Mutations in a minibinder against a DUF1273 family protein

The target is a DUF1273 family protein from Rikenellaceae.

Target sequence: MIPDPCTTVAFTGHRTYCGEASAALAAAIRGLHAHGFRTFLCGMAVGFDLAAAEAVLELRDSLPGLRLVAVVPFGGQEARFSHADRARYRAAMASADDAVVLSPVYHAGCYAVRNNYLVDHASLLVAWYDGSPGGTRHTVFRALRRGLEFVNLHPQRAGVALTEPTLF

Starting minibinder: GLIEALMLADDVLFEAGEHGVAISKLSYEEQIEKLEYYISIMKKAIAAIEDEDVAEFRREILSLLEEFYNKVVASQ

The predicted pose of the binder on its target:
């Protein structure tokens, strides 16, 4: 299944997200739906991804045509999640409208392939991004280079953009 | 084994900022040990990659790890 990018949103965000932007996330999904977006791609990592997936599923009953599509880097990725996160993952996967499993097994590079898939199949990125180096930054910068619209829910979004990162 | 090291390298790759903060709170000796290990597994992971775009992302993070390591060594 190949979604229409023009009405497709992708999520990206840090694994350290703990619900800090729950209201803003719900408002963003409602606002994007009002502007014609329908398909929401989620990479199904712990943290922001799982919260975003859950937000879409919660709103789906009240927003006609809203769809969650899980984009999974490899089959069985949740084996390494905590017991609680694995339960959340499995519940979201069972309720998702569709799933794309990009590899049957782990391989070096599978997470980057998943992140590139999200950006390549969407026209807008909703992020929880604090400017720190890592996978979220890599996805945000790819999205910006490819011209996606960018909505960052992190309160420090003005300070996070485009400077060279450091680890310390 | 090797798969476990590659998966740790991916964890470091994708959560590099979190790992950097955690390392910054360690003692000098612990920082050196952790950074040397992370640099080692990242190099192994890069050697396993055929896709140049994926390899470039890993080299970016390796460069940040090496920069941090050099700062820690210089601070002794």
């Amino acid at each position: 299944m190949i979604p229409d990018p023009c009405t497709t949103v992708a999520f990206t965000g840090h694994r350290t997200y703990c619900g800090e932007a729950s209201a803003a996330l719900a408002a963003a999904i409602r606002g994007l739906h009002a502007h014609g977006f329908r398909t929401f791609l989620c990479g199904m990592a712990v943290g922001f991804d799982l919260a975003a997936a859950e937000a879409v599923l919660e709103l789906r009953d009240s927003l006609p045509g809203l769809r969650l599509v899980a984009v999974v880097p490899f089959g069985g990725q949740e084996a390494r999640f905590s017991h609680a996160d694995r339960a959340r993952y499995r519940a979201a996967m069972a309720s998702a409208d569709d799933a794309v499993v990009l590899s049957p097994v782990y391989h070096a590079g599978c997470y980057a392939v998943r992140n590139n898939y999200l950006v390549d199949h969407a026209s807008l990125l909703v992020a929880w991004y604090d400017g720190s180096p890592g996978g979220t930054r890599h996805t945000v910068f790819r999205a910006l280079r490819r011209g996606l619209e960018f909505v960052n829910l992190h309160p420090q979004r003005a300070g996070v953009a485009l400077t060279e990162p450091t680890l310390f | 084994g090797l798969i476990e090291a590659l998966m740790l390298a991916d964890d470091v790759l994708f959560e590099a900022g979190e790992h950097g903060v955690a390392i910054s709170k360690l003692s000098y000796e612990e920082q050196i040990e952790k950074l040397e290990y992370y640099i080692s597994i990242m190099k192994k992971a890069i050697a396993a990659i055929e896709d140049e775009d994926v390899a470039e992302f890993r080299r970016e993070i390796l460069s940040l790890l090496e920069e941090f390591y050099n700062k820690v060594v210089a601070s002794q």

Every structure here is predicted, and every binding outcome is inferred from those structures rather than measured.

Round 1. When M7Q is applied, binding is predicted to weaken sharply. In the starting design, Met7 on helix 1 lies against target Arg80 and Tyr106, while the glutamine variant has no reliable bound pose. A polar amide is probably a poor substitute for a greasy side chain beside the tyrosine ring.

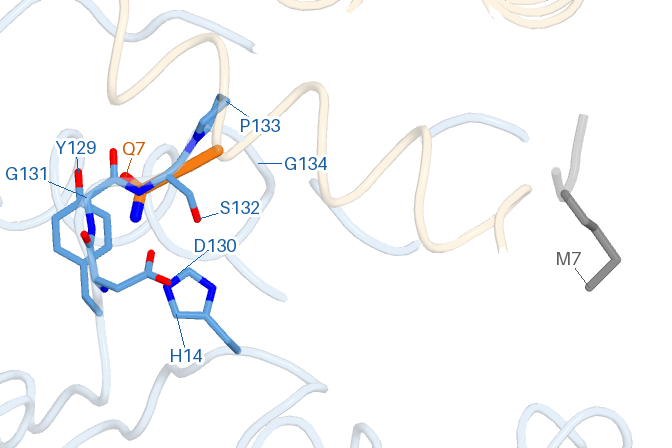
M7Q laid onto the earlier design's pose, with the old side chain gray, the new one orange, and target residues including His14, Tyr129 and Pro133 blue. These views use one predicted model apiece and draw its polar contacts as dashes; only those that persist from model to model count as bonds in the text.

Round 2. G17N makes predicted binding much weaker than that of the starting design. Binder Gly17, in helix 2, forms a backbone-to-backbone hydrogen bond with target Pro133. The variant cannot be placed with confidence, perhaps because such a close approach between main chains leaves no room for asparagine.

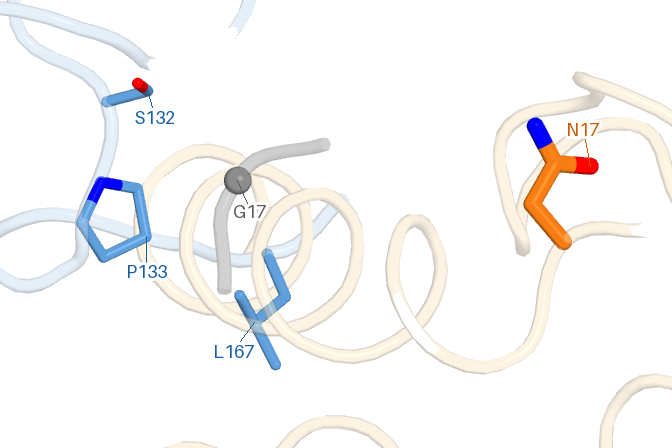
G17N laid onto the earlier pose, with target Ser132, Pro133 and Leu167.

Round 3. The expected effect of F14S on affinity is strongly detrimental. Binder Phe14, at the end of helix 1, rests against target Tyr111, Ala112 and Gly135, and shares a main-chain hydrogen bond with that glycine. No convincing complex emerges with serine, which is probably too short to fill this space.

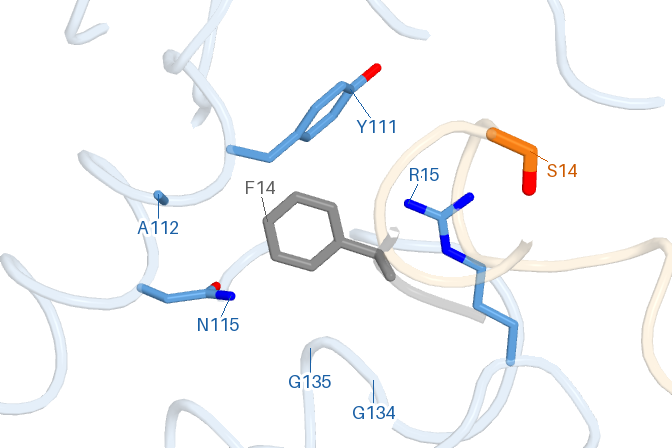
F14S overlaid on the earlier pose, with target residues including Tyr111, Ala112 and Gly135.

Round 4. Modelling of G20Y indicates severely impaired binding. Binder Gly20, in helix 2, only grazes target Leu167, and with tyrosine there the bound arrangement becomes uncertain. Since glycine has little contact to lose, the likelier problem is fitting a large ring into the gap.

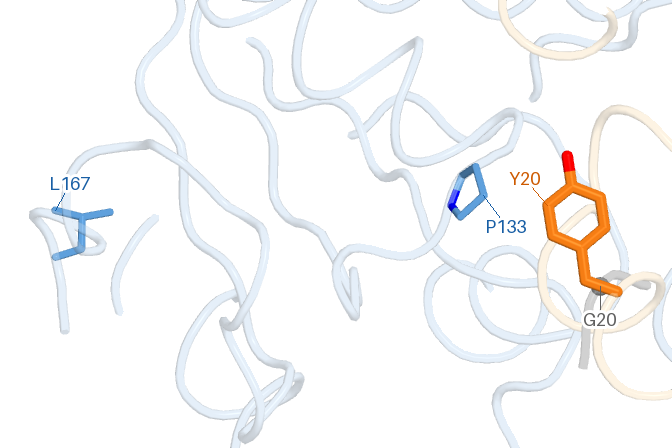
G20Y with target Pro133 and Leu167.

Round 5. F57N is predicted to leave the design a far weaker binder. Phe57, on binder helix 4, covers target Gly134, Gly135 and His138, whereas the variant finds no dependable pose. Glycines expose flat stretches of backbone that suit an aromatic ring, and a small polar asparagine presumably cannot cover them as well.

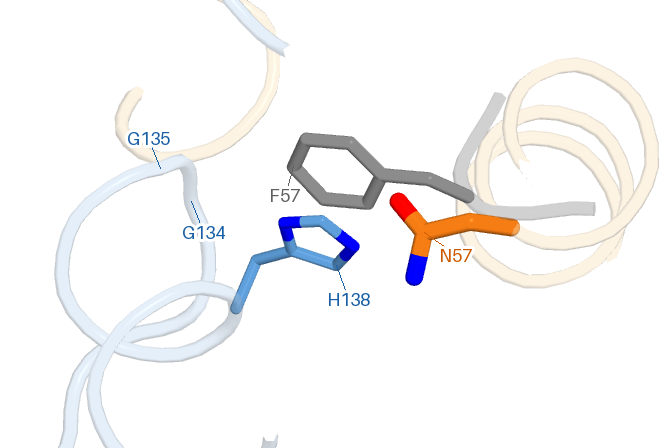
F57N laid onto the earlier pose, with target Gly134, Gly135 and His138.

Round 6. With D10S applied, the hold on the target is expected to weaken greatly. Binder Asp10, in helix 1, hydrogen-bonds to target Tyr106 and sits against both that residue and Tyr111. The serine variant's placement is unreliable. Serine can also form hydrogen bonds, but may lack the reach or charge needed here. The starting sequence remains the best design so far.

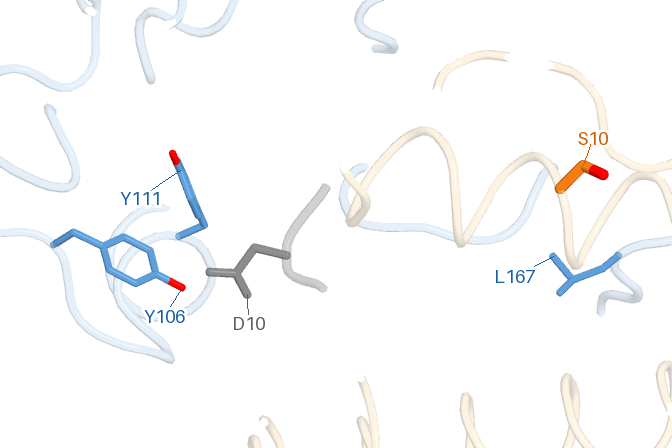
D10S overlaid on the earlier pose, with target Tyr106, Tyr111 and Leu167.

Round 7. R58H makes computed binding much stronger and is carried forward. Arg58, on binder helix 4, only brushes target Ala108 and Gly109, and histidine touches Gly109 and Ala112 just as lightly. The gains appear nearby: binder Ile49 meets target Gly109, binder Val54 meets target Val113, and binder Phe57 meets target Ala112. Removing a long, charged side chain may let these neighbours settle closer.

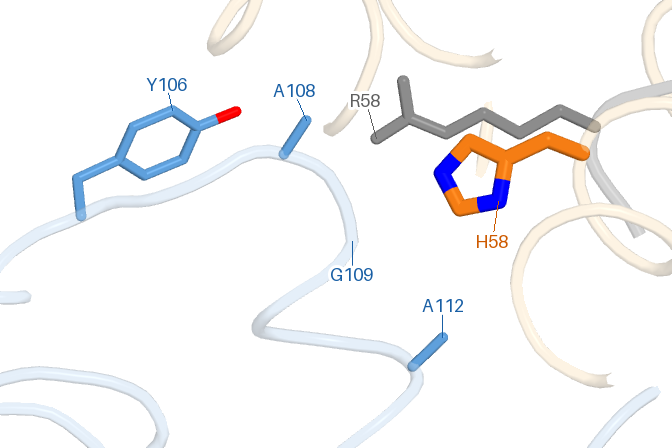
R58H with target Tyr106, Ala108, Gly109 and Ala112.

Round 8. The predicted effect of S24L on affinity is detrimental relative to the R58H design, so serine stays. Binder Ser24, in helix 2, lies against target Phe168, and leucine does the same. The extra hydrophobic bulk finds no new partner, and the contacts do not explain the decline.

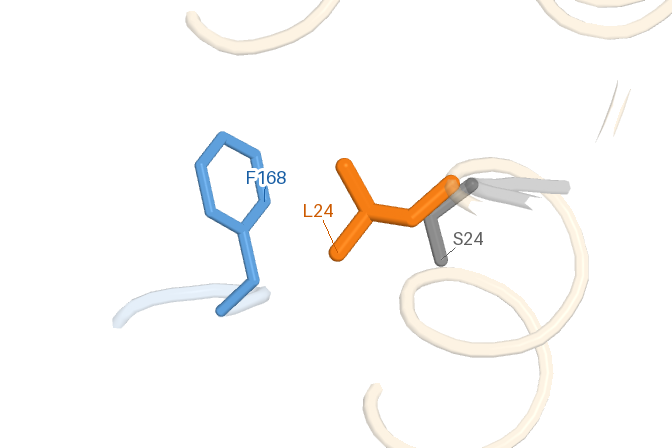
S24L with target Phe168.

Round 9. For F14Q, the model gives improved binding, and the mutation joins R58H in the best design so far. Binder Gln14 gives up the ring's packing against target Gly135 but keeps the backbone bond to it and the contact with Tyr111. It also reaches target Arg15 and hydrogen-bonds to Asn115. Elsewhere, binder Leu6 gains contact with target Ala108, and binder Met7 gains a backbone hydrogen bond to target Tyr106. Glutamine seems to offer the reach that serine lacks, with more flexibility than a ring.

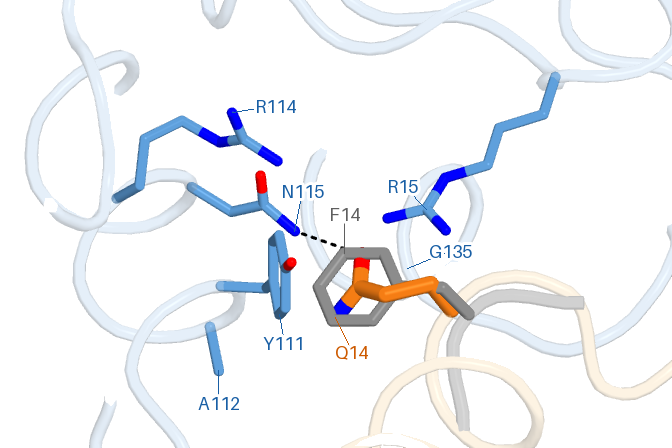
F14Q with target residues including Arg15, Tyr111, Asn115 and Gly135.

Round 10. L64E leaves the design a weaker binder in the prediction and is dropped. Leu64, on binder helix 4, nestles among target Pro133, Pro165 and Leu167. Glutamate instead forms a salt bridge with target Arg137 and touches Phe168. Binder Val21 and Ser24 lose contact with target Phe168, and binder Phe68 loses target Leu167. The new charge pair apparently cannot repay the lost hydrophobic packing.

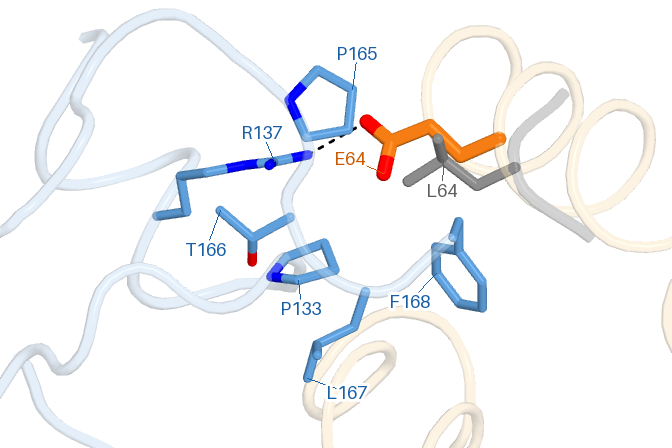
L64E with target residues including Pro133, Arg137, Pro165, Leu167 and Phe168.

Round 11. When Q14M is applied, predicted binding stays about the same, and glutamine is retained. Binder Met14 keeps the contact with target Tyr111 and the backbone bond to Gly135. It trades the interactions with target Arg15 and Asn115 for packing against Ala112 and Gly135, while binder Ile3 loses target Tyr106. Nonpolar contact from a similarly flexible chain seems able to stand in for the amide's hydrogen bond.

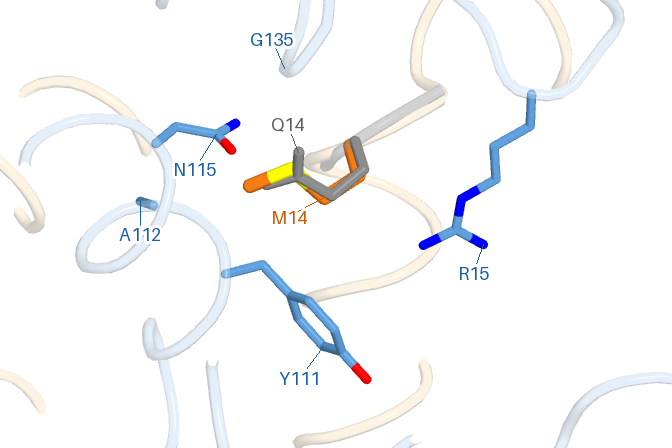
Q14M with target Arg15, Tyr111, Ala112, Asn115 and Gly135.

Round 12. Q14H makes modelled binding far weaker and is not kept. Binder His14 touches target Arg15, Tyr111 and Gly135 and preserves the backbone bond, but makes no hydrogen bond to target Asn115. Binder Leu6 loses target Ala108, binder Met7 loses its backbone bond to target Tyr106, and binder Val21 loses target Phe168. Methionine manages without the Asn115 bond, so the likelier cause is a rigid, polar ring that fits poorly and unsettles other contacts.

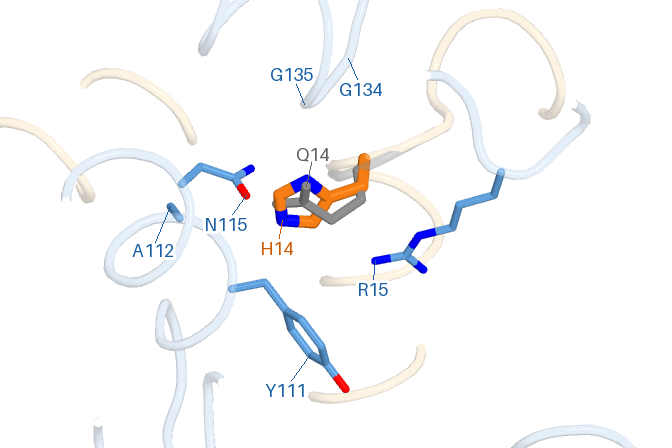
Q14H with target residues including Arg15, Tyr111, Asn115 and Gly135.

Round 13. Little or no effect on affinity is expected from V21S, and the best design so far keeps valine. Binder Val21, in helix 2, leans on target Phe168, while serine has no lasting contact with the target. That suggests this particular hydrophobic contact contributes little.

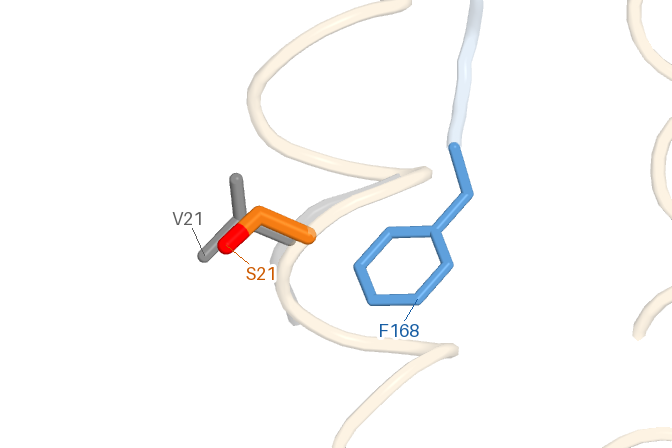
V21S with target Phe168.

Round 14. Model output for A45Y shows greatly impaired binding, so alanine stays. Ala45, on binder helix 3, just skims target Ala108. Tyrosine presses against that residue and hydrogen-bonds to the backbone of target Gly109. However, binder Leu6 and Val54 lose target Ala108 and Val113 respectively, and binder Met7 loses its backbone bond to target Tyr106. The ring may act as a wedge, making its own contacts at its neighbours' expense.

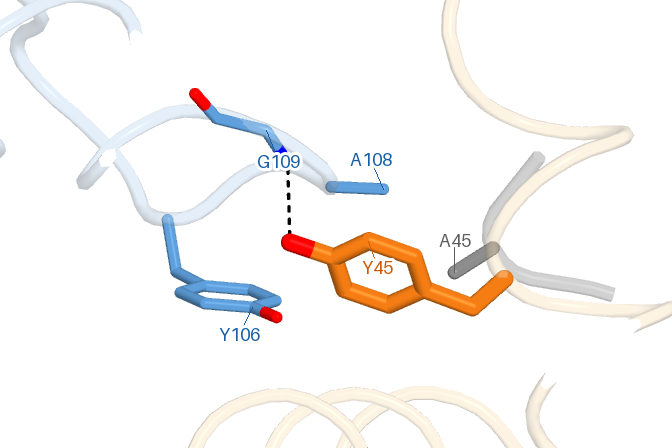
A45Y with target Tyr106, Ala108 and Gly109.

Round 15. E15N is predicted to leave the design a stronger binder, and it is carried forward with R58H and F14Q. Binder Glu15, in the loop after helix 1, lies against target His14 and Arg15 and hydrogen-bonds to the arginine's backbone. Asparagine loses the histidine contact but stays against the arginine, now bonding to its side chain. Binder Glu18 also gains packing and a salt bridge with target Arg15. This fuller engagement of the arginine plausibly outweighs the loss of binder Asp11's salt bridge to target Arg80 and binder Lys71's hydrogen bond to the target Phe168 backbone.

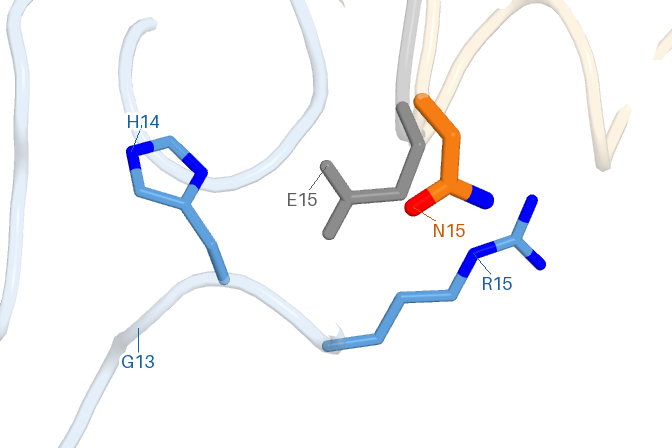
E15N with target Gly13, His14 and Arg15.

Round 16. With V21E applied to this updated design, binding is expected to persist essentially unchanged, and the mutation is not adopted. Binder Val21 now makes only glancing contact with target Leu167 and Phe168, and glutamate merely brushes Leu167. The position probably lies at the rim of the interface, where a charge can stay in water.

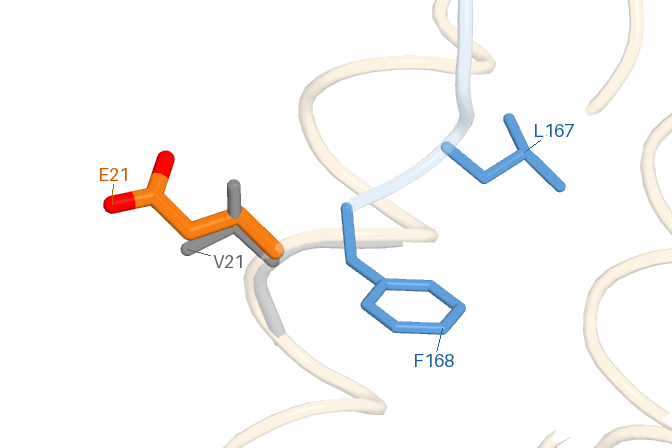
V21E with target Leu167 and Phe168.

Round 17. Q14M, this time alongside binder Asn15, makes predicted binding no different to speak of, so glutamine stays. Both residues touch target Tyr111 and keep the backbone bond to Gly135. Methionine again exchanges the hydrogen bond to target Asn115 for packing against Gly135, which supports reading these as comparable ways to fill the site.

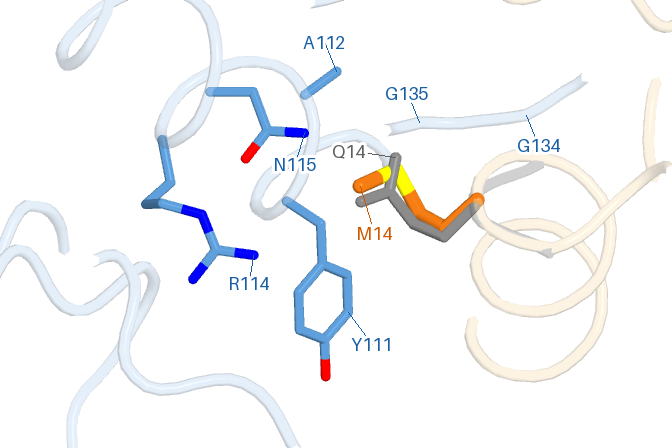
Q14M with target residues including Tyr111, Asn115 and Gly135.

Round 18. The expected effect of A48W on affinity is negligible, and alanine is retained. Ala48, on binder helix 3, hardly reaches target Ala108, and tryptophan adds no closer contact, perhaps because its ring points away. Binder Lys71 regains its hydrogen bond to the target Phe168 backbone, while binder Glu18 loses packing against target Arg15 and Thr16. These changes may roughly cancel.

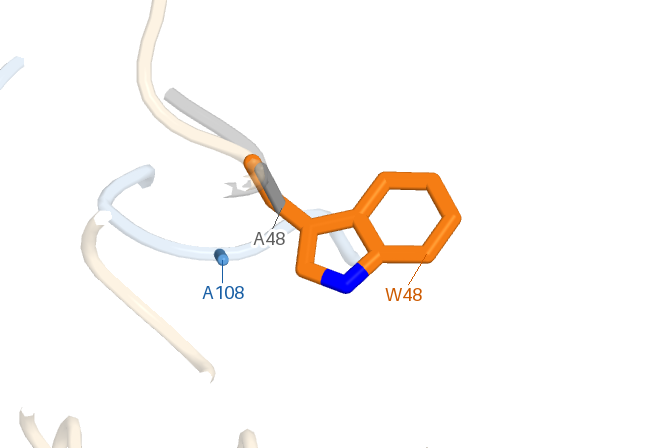
A48W with target Ala108.

The best design overall combines F14Q, E15N and R58H. It is predicted to bind far better than the starting design, and its interface is modelled with confidence.

Final sequence: GLIEALMLADDVLQNAGEHGVAISKLSYEEQIEKLEYYISIMKKAIAAIEDEDVAEFHREILSLLEEFYNKVVASQ

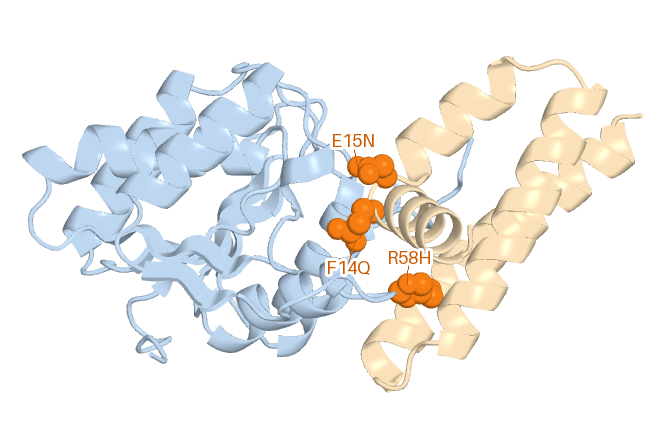
The whole final complex, with the target pale blue, the binder pale orange, and the side chains that differ from the start as orange spheres.

The predictions favor a binder whose helix 1 lies along target Tyr106 and Tyr111, with a nonpolar methionine at position 7 and a hydrogen-bonding aspartate at position 10. Binder position 14 does best with a long, flexible side chain, either glutamine reaching target Asn115 or methionine resting on target Gly135. Phenylalanine is less favorable there, and serine and histidine each bring a large predicted loss. Around target Arg15, the favored arrangement is a neutral binder Asn15, with binder Asp11 and Glu18 supplying salt bridges.

On binder helix 2, the models favor glycine at positions 17 and 20, near target Pro133 and Leu167. On helix 4, they favor aromatic Phe57 over target Gly134, Gly135 and His138, and hydrophobic Leu64 among target Pro133, Pro165 and Leu167. Histidine in place of arginine at binder position 58 gives the largest predicted gain, apparently through the packing of its neighbours.

The changes to avoid, according to the predictions, are polar replacements at binder positions 7, 57 and 64, a shorter neutral residue at 10, and added bulk at 17, 20, 24 and 45. Binder positions 21 and 48 tolerate the substitutions tried but gain nothing from them. A new salt bridge or hydrogen bond is best judged together with what happens to the packing around it.